The binder covers a sheet of strands on the metalloprotease TldD, where exposed aromatic side chains sit among charged and polar ones. It is an 89-residue minibinder that pairs its second strand with the edge of this sheet and lays its third helix across the face.

Target sequence: MSLNLVSEQLLAANGLKHQDLFAILGQLAERRLDYGDLYFQSSYHESWVLEDRIIKDGSYNIDQGVGVRAISGEKTGFAYADQISLLALEQSAQAARTIVRDSGDGKVQTLGAVEHSPLYTSVDPLQSMSREEKLDILRRVDKVAREADKRVQEVTASLSGVYELILVAATDGTLAADVRPLVRLSVSVLVEEDGKRERGASGGGGRFGYEFFLADLDGEVRADAWAKEAVRMALVNLSAVAAPAGTMPVVLGAGWPGVLLHEAVGPRSGRRLQPPRHFSI

Starting binder: MSDLFDDFEDLMDAIDDDDPDEEKIEEAANKLLQNNPFLKLSSSSSPDGDRNILVFEADKPILDPDFVDAMMKFMRRKLKRYFRRRFRR

Co-folded model of the target and the binder:
């Protein structure tokens, strides 16, 4: 069950139990509230860059926090703490409830699991593939790009993944969890011929595991197709007859499949249709 | 009074930009506070700096679940920038 997995990683790993959440919600309700909730988030980030045939040291980051929201009449109090701990929750709950002066009875609904949208896998999608297998995606892209045309001089590629865990507990008895993977692969190449140098780029991603980059795309491995697309774009730029000295228009066409795929997955947000910006609902 | 959610959306756009710019984020946050004078923001930290709390109060019932997610991201970014300079040098 995804709730059990998320509770283990967000709560138990930080010394918290569901009963602690119930107690904190009760502390909120010692003031007269219409609604209150606790929001927990942990985000695991990793990335690697290949440049000049060398994969640089990886980057890894964990960001965690809790939010406590209190709503009474026409007022909202919200407190964020950059630590998941009982003390942080208690202090955040005290801070958030300051919008309410009237006493409440301290009673909240018993927390019960709420049916959610289907979650991805119960396994961390970033760990479904070994570190070396992930780095081999970058090496594969480098090799494919360089083999696509002898004029390729430089290849830069980046691979990144995010694994977000979310847990919500509310005064109305809601207890719900979500798991949100996100992966990206980017490829940039430099081509050179007779002293002229031009770049091409391709890439994309989505709410998948890293296997997405090794999956079939119209009879070809996706990473390979994207590596070749970056080369193709660079060669188009190299051969452009209408490239006067100075500024050249950039053609940004079919090389952006990840943006379109991501926007199609989140239809409630108009912002998901905006290039390079997106907010999830 | 300005639409709180429009100003909030602008802030989230700045935070989730592919190339985030601290000055643009701060500008969007200041716009949010300037256009919505019913908002109050305060902070506290533990003596060792390991636990930092940021508090947001509004004279408006904010029920939007995306608000909490967005505020978590904004508050986390603001706190790490401020306290990293004071405690993790």

All structures here are computed, and each effect on binding is a judgment drawn from the modelled interface, not a measurement. Substitutions always refer to the binder.

## Round 1: D18I

Binder D18 lies in a loop and has no stable contact with TldD. Our calculations indicate that D18I strongly favors complex formation. The binder shifts, I18 settles against target S160, V162, L182 and R184, and binder D16 gains a salt bridge to R184. Isoleucine probably suits this largely nonpolar patch, where a carboxylate would be costly to bury. The variant becomes the parent sequence.

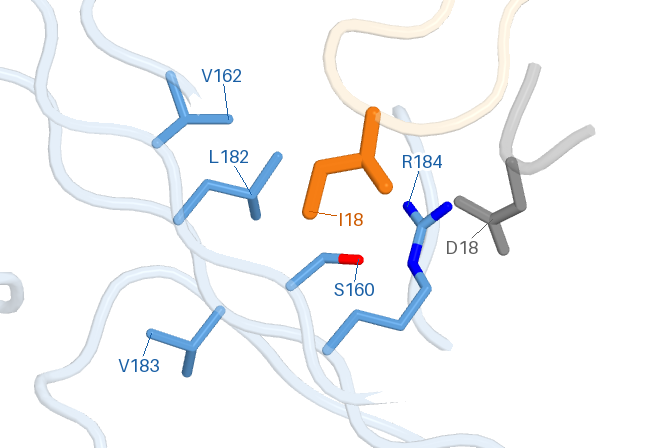
D18I beside target S160, V162, L182 and R184, with the old side chain gray, the new one orange and target residues blue. These views use one predicted model apiece and draw its polar contacts as dashes; the text goes by what most predictions agree on, which may be fewer bonds.

## Round 2: R51I

Binder loop residue R51 hydrogen-bonds to target Q83. Should R51I be made, recognition is predicted to continue essentially unaltered. In a shifted pose, I51 rests on target Q83, L87 and A88, perhaps trading a polar contact for packing of similar worth. The parent sequence stays.

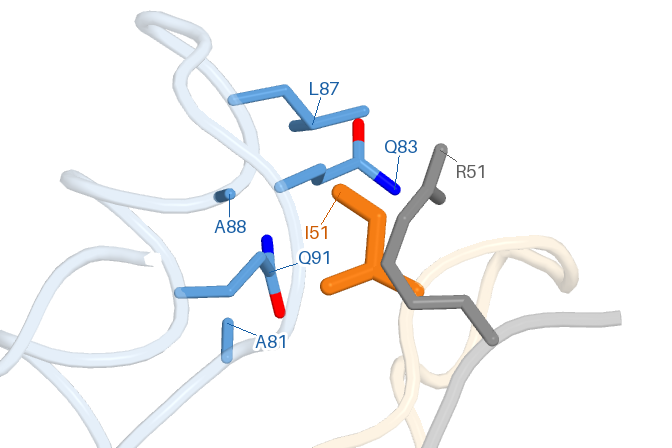
R51I with target Q83, L87, A88 and Q91.

## Round 3: I15V

I15, in a binder loop, makes no lasting target contact. Following I15V, the binder is expected to bind about as strongly as before. Valine is equally uninvolved, which may be why losing a methyl group matters little. It is not kept.

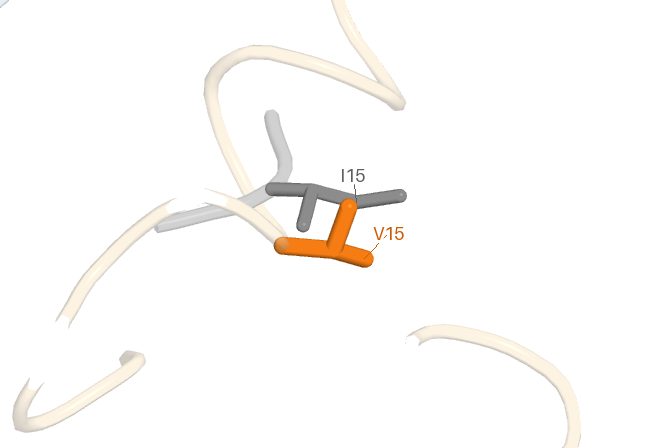
I15V, with no target residue near enough to draw.

## Round 4: S2G

Binder S2 sits near the chain's start, off the interface. The computed verdict on S2G is essentially unchanged binding. Glycine also finds no partner, likely explaining the indifference, and the parent sequence stands.

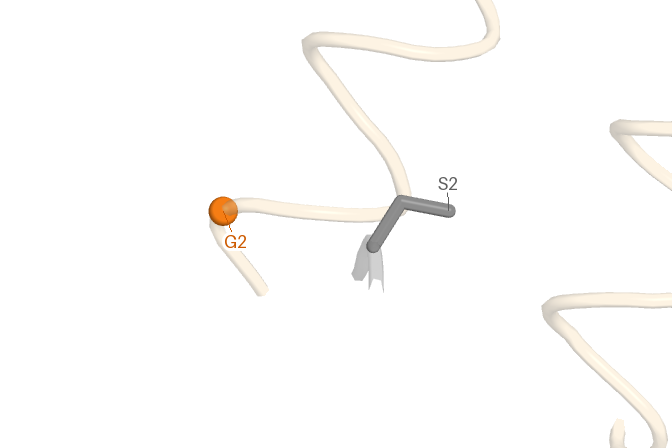
S2G, with no target residue within drawing range.

## Round 5: E9N+K73L

E9, in the binder's first helix, has no regular partner, while K73 in the third forms a salt bridge with target E164. Our calculations indicate that E9N+K73L strongly disfavors complex formation. N9 reaches target R272 and L273 as the binder moves, but L73 loses the bridge, and binder D16 parts from target R184. The lost charge pairs may be responsible, although neither substitution is tested alone. Both are dropped.

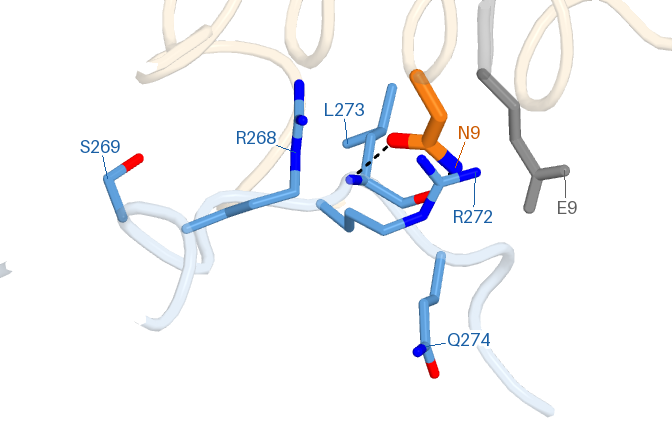
E9N near target R272, L273 and Q274.

## Round 6: D16N+D17E+K60R

In the binder's loops, D16 pairs with target R184, D17 pairs with target R207 near the like-charged E164, and the K60 backbone bonds to target E74 and T76. With these substitutions, recognition is predicted to deteriorate. R60 retains the backbone bonds, but N16 only grazes target W256 and E17 disengages. The pose shifts and binder I18 loses packing, suggesting that the aspartates help seat its loop. The parent sequence is retained.

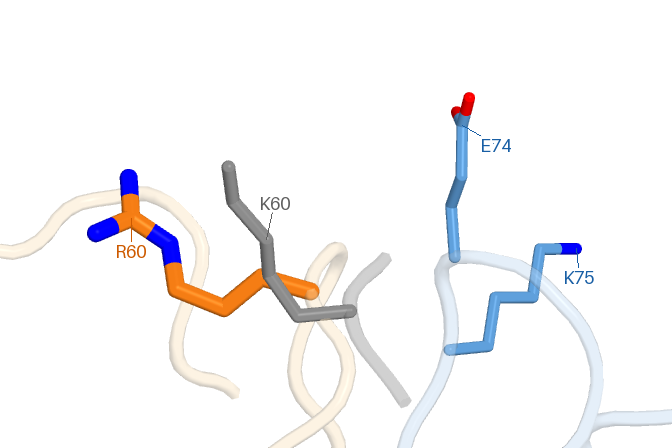
K60R beside target E74 and K75.

## Round 7: I53L+D64Y

Binder strand residue I53 leans on target Q91, and the loop backbone at D64 bonds to target R69. Following I53L+D64Y, modelled binding is much weaker. L53 meets target S92 instead, and Y64 merely brushes R69. Either altered strand packing or a disturbed loop could account for the loss. Neither substitution is carried forward.

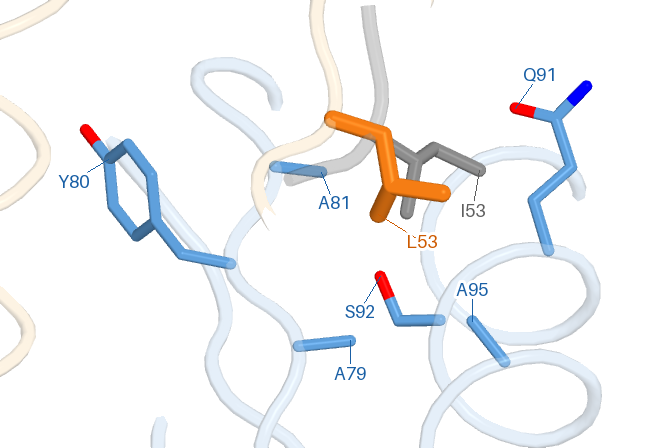
I53L among target A81, Q91, S92 and A95.

## Round 8: M75E

M75, on the binder's third helix, lies against target F78 and Y80. The predicted verdict on M75E is sharply reduced binding. No reliable pose emerges, so new contacts cannot be assigned. Burying a charge against two aromatic rings is a plausible cause, and methionine stays.

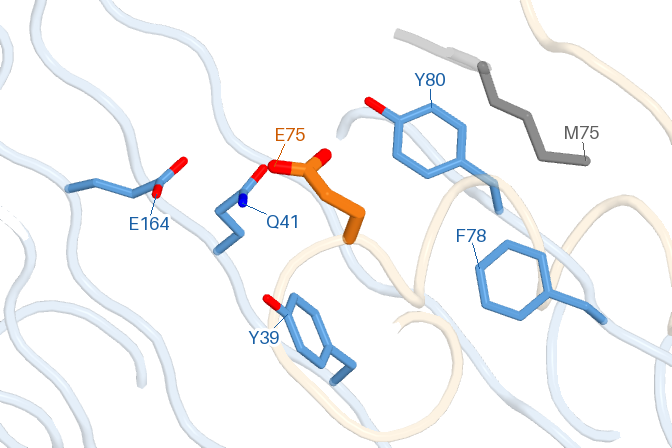
M75E laid onto the earlier pose, near target F78 and Y80.

## Round 9: L54M+L63Y+V68I

Binder L54 pairs backbones with target Y80, loop residue L63 touches target Y35 and I71, and helix residue V68 contacts target Y39, R69 and F78. Our calculations indicate that L54M+L63Y+V68I favors complex formation. M54 and Y63 keep the same partners, including a backbone bond from position 63 to R69, while I68 retains R69 and F78. Binder D59 gains a salt bridge to target K75. The tyrosine ring may cover its patch more fully, though this round cannot apportion credit. All three enter the parent sequence.

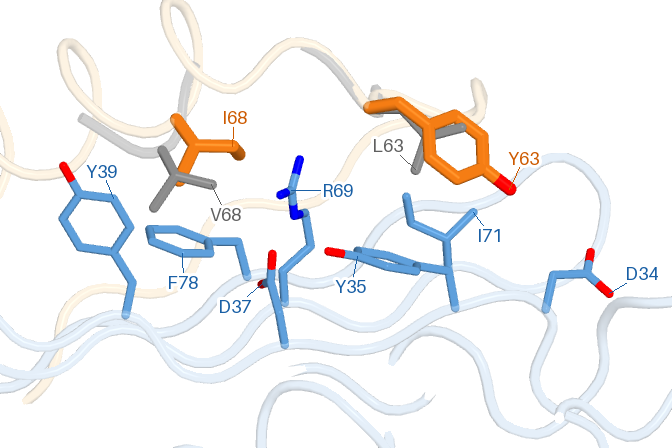
L63Y and V68I with target Y35, Y39, R69, I71 and F78.

## Round 10: I18Q+R51H+A58I

Binder I18 occupies the patch around target L182, R51 now bonds to target Q91, and strand residue A58 pairs backbones with target T76. Should all three change, recognition is expected to decline. H51 and I58 add contacts, to target Q83, L87 and A88 and to T76 respectively, but Q18 leaves its patch as the pose shifts. Losing that nonpolar anchor probably outweighs the additions. The set is discarded.

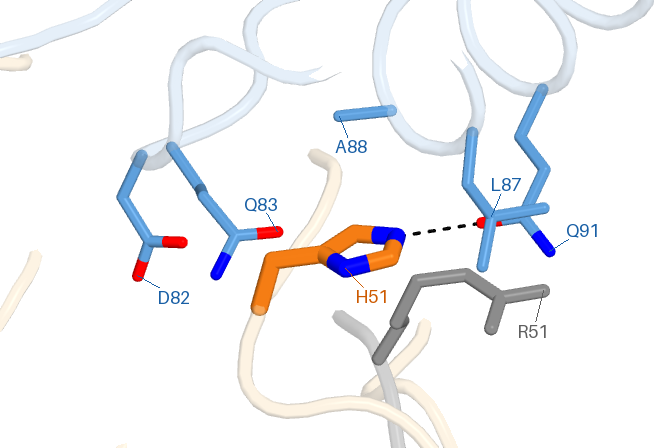
R51H with target Q83, L87, A88 and Q91.

## Round 11: D13W+E57R+M75Y

D13 in the binder's first helix pairs with target R272, strand residue E57 touches target I99, and M75 spans target F78 and Y80. Following D13W+E57R+M75Y, the binder is predicted to bind far more weakly. W13 exchanges the salt bridge for contact with target L261, R57 adds a hydrogen bond to target T98, and Y75 keeps only Y80. A rigid ring may fit worse than flexible methionine, but the other substitutions could contribute. None is kept.

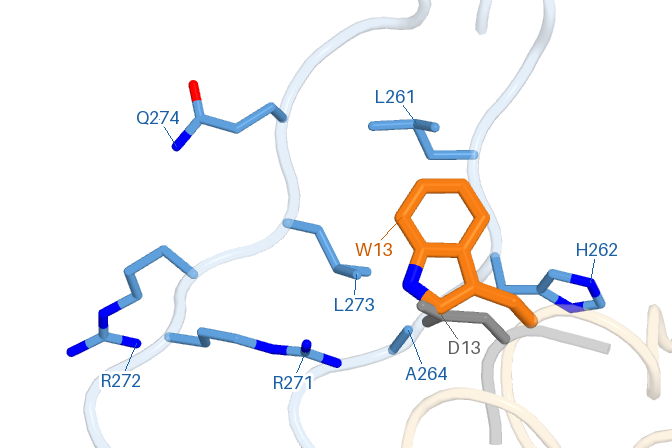
D13W near target L261 and R272.

## Round 12: D16W+R51N+R76F

Binder D16 pairs with target R184 and R51 bonds to target Q91, while helix residue R76 bonds to target Q41 and lies against D63 and Y80. The computed verdict on D16W+R51N+R76F is greatly reduced binding. N51 bonds to Q91 and target Q83, F76 packs without the hydrogen bond, and W16 has no stable partner. The binder shifts and its I18 loses contacts, so the missing polar links may have held the pose. The parent sequence stands.

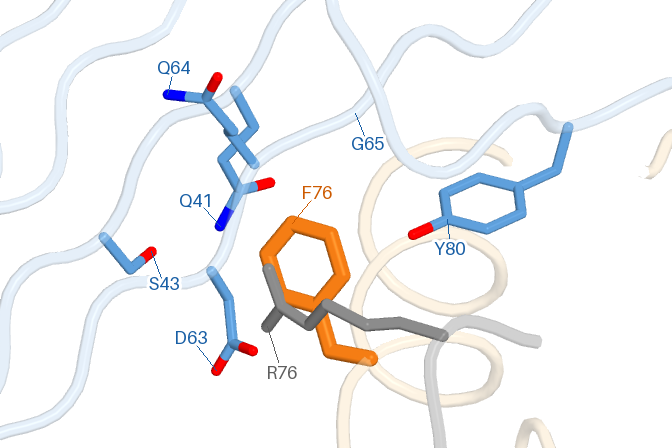
R76F among target Q41, D63, Q64 and Y80.

## Round 13: P65Y+F83K

On the binder's third helix, P65 only skims target R69, H278 and F279, and F83 has no consistent contact. Our calculations indicate that P65Y+F83K favors complex formation. Y65 lies against target Y39 and V168, and K83 forms a salt bridge with target D82. Either or both may help secure the helix, and both join the parent sequence.

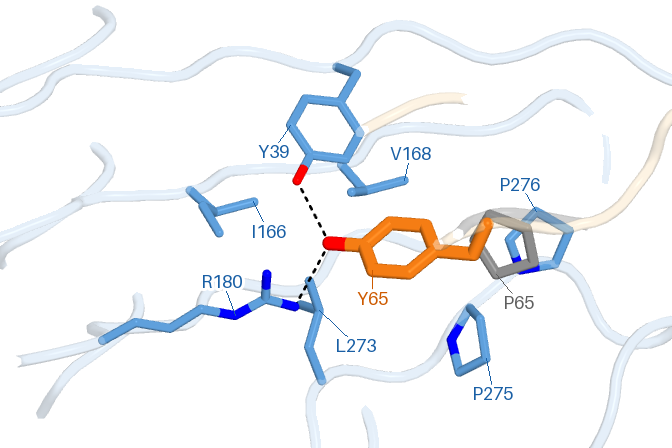
P65Y beside target Y39 and V168.

## Round 14: D17E+D50P

In the binder's loops, D17 sits near the like-charged target E164, and D50 just reaches target Q83. With D17E+D50P, recognition is predicted to worsen. E17 scarcely meets target R184, P50 has no steady partner, and binder I18 loses target S160, L182 and V183. As in round 6, glutamate at 17 accompanies a loosened I18, which suggests a cause without isolating it. Both are set aside.

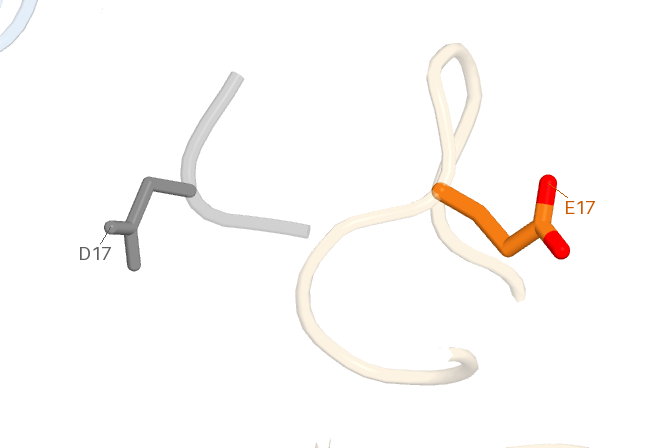
D17E, with no target residue close enough to show.

## Round 15: A58S+I62S

Binder A58 pairs backbones with target T76, while loop residue I62 rests on T76 and makes backbone bonds to it and target R69. Following A58S+I62S, expected binding is much weaker. Both serines preserve the backbone bonds, but the packing on T76 disappears, as does binder D59's bridge to target K75. Nonpolar bulk seems to matter here, and the parent sequence is unchanged.

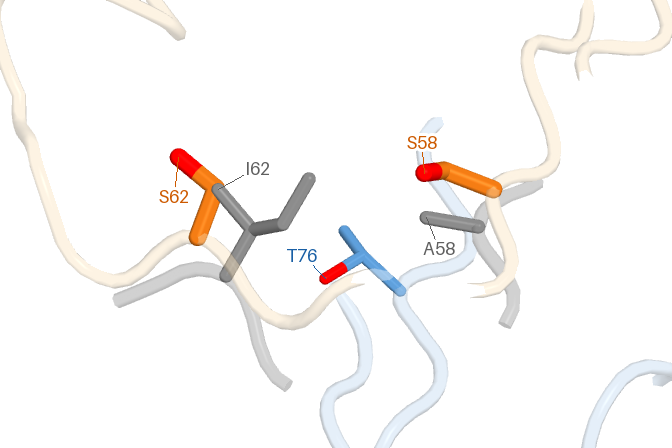
I62S and A58S around target T76.

## Round 16: Y63L

Binder Y63 covers target Y35 and I71 and bonds through its backbone to target R69. The predicted verdict on Y63L is reduced binding. Leucine keeps I71 and the backbone bond but loses Y35. This single reversion supports a contribution from tyrosine in round 9, probably through aromatic packing, and Y63 stays.

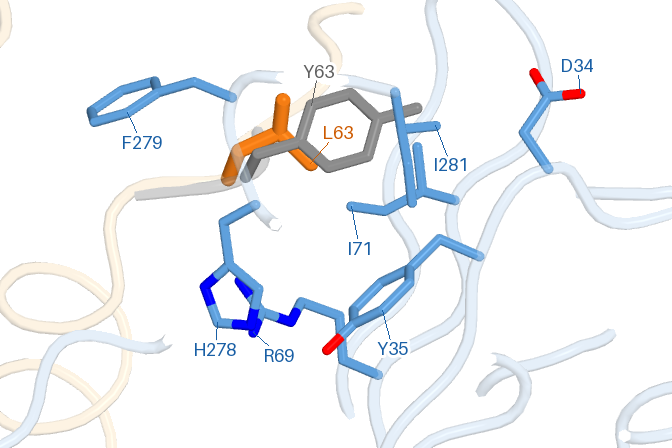
Y63L with target Y35, R69 and I71.

## What the predictions favor

The best design is the round 13 sequence, carrying D18I+L54M+L63Y+P65Y+V68I+F83K. Its interface is modelled with confidence, and its predicted binding is far better than that of the starting binder.

Final binder: MSDLFDDFEDLMDAIDDIDPDEEKIEEAANKLLQNNPFLKLSSSSSPDGDRNIMVFEADKPIYDYDFIDAMMKFMRRKLKRYKRRRFRR

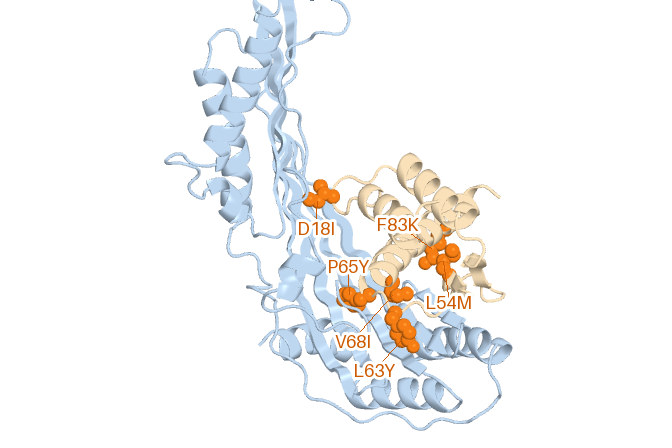
The final complex, with the target pale blue, the binder pale orange and side chains that differ from the start as orange spheres.

The predictions favor a binder whose strand residues 54, 56 and 58 pair with target Y80, F78 and T76, supported by nonpolar side chains. The clearest preferences are isoleucine at binder 18 for the patch around target L182, methionine at 75 over target F78 and Y80, and tyrosine at 63 against target Y35. Combined substitutions also suggest isoleucine at 62 and an aromatic ring at 65.

Around this core, the models favor complementary polar residues, though none is tested alone: binder D16, K73, R76 and K83 facing target R184, E164, Q41 and D82, respectively. Binder positions 2, 15 and 51 tolerate the single substitutions tried, without gain. The predictions argue against a negative charge at 75, serines at 58 and 62 together, and changes that pull I18 off its patch, even when new contacts appear elsewhere.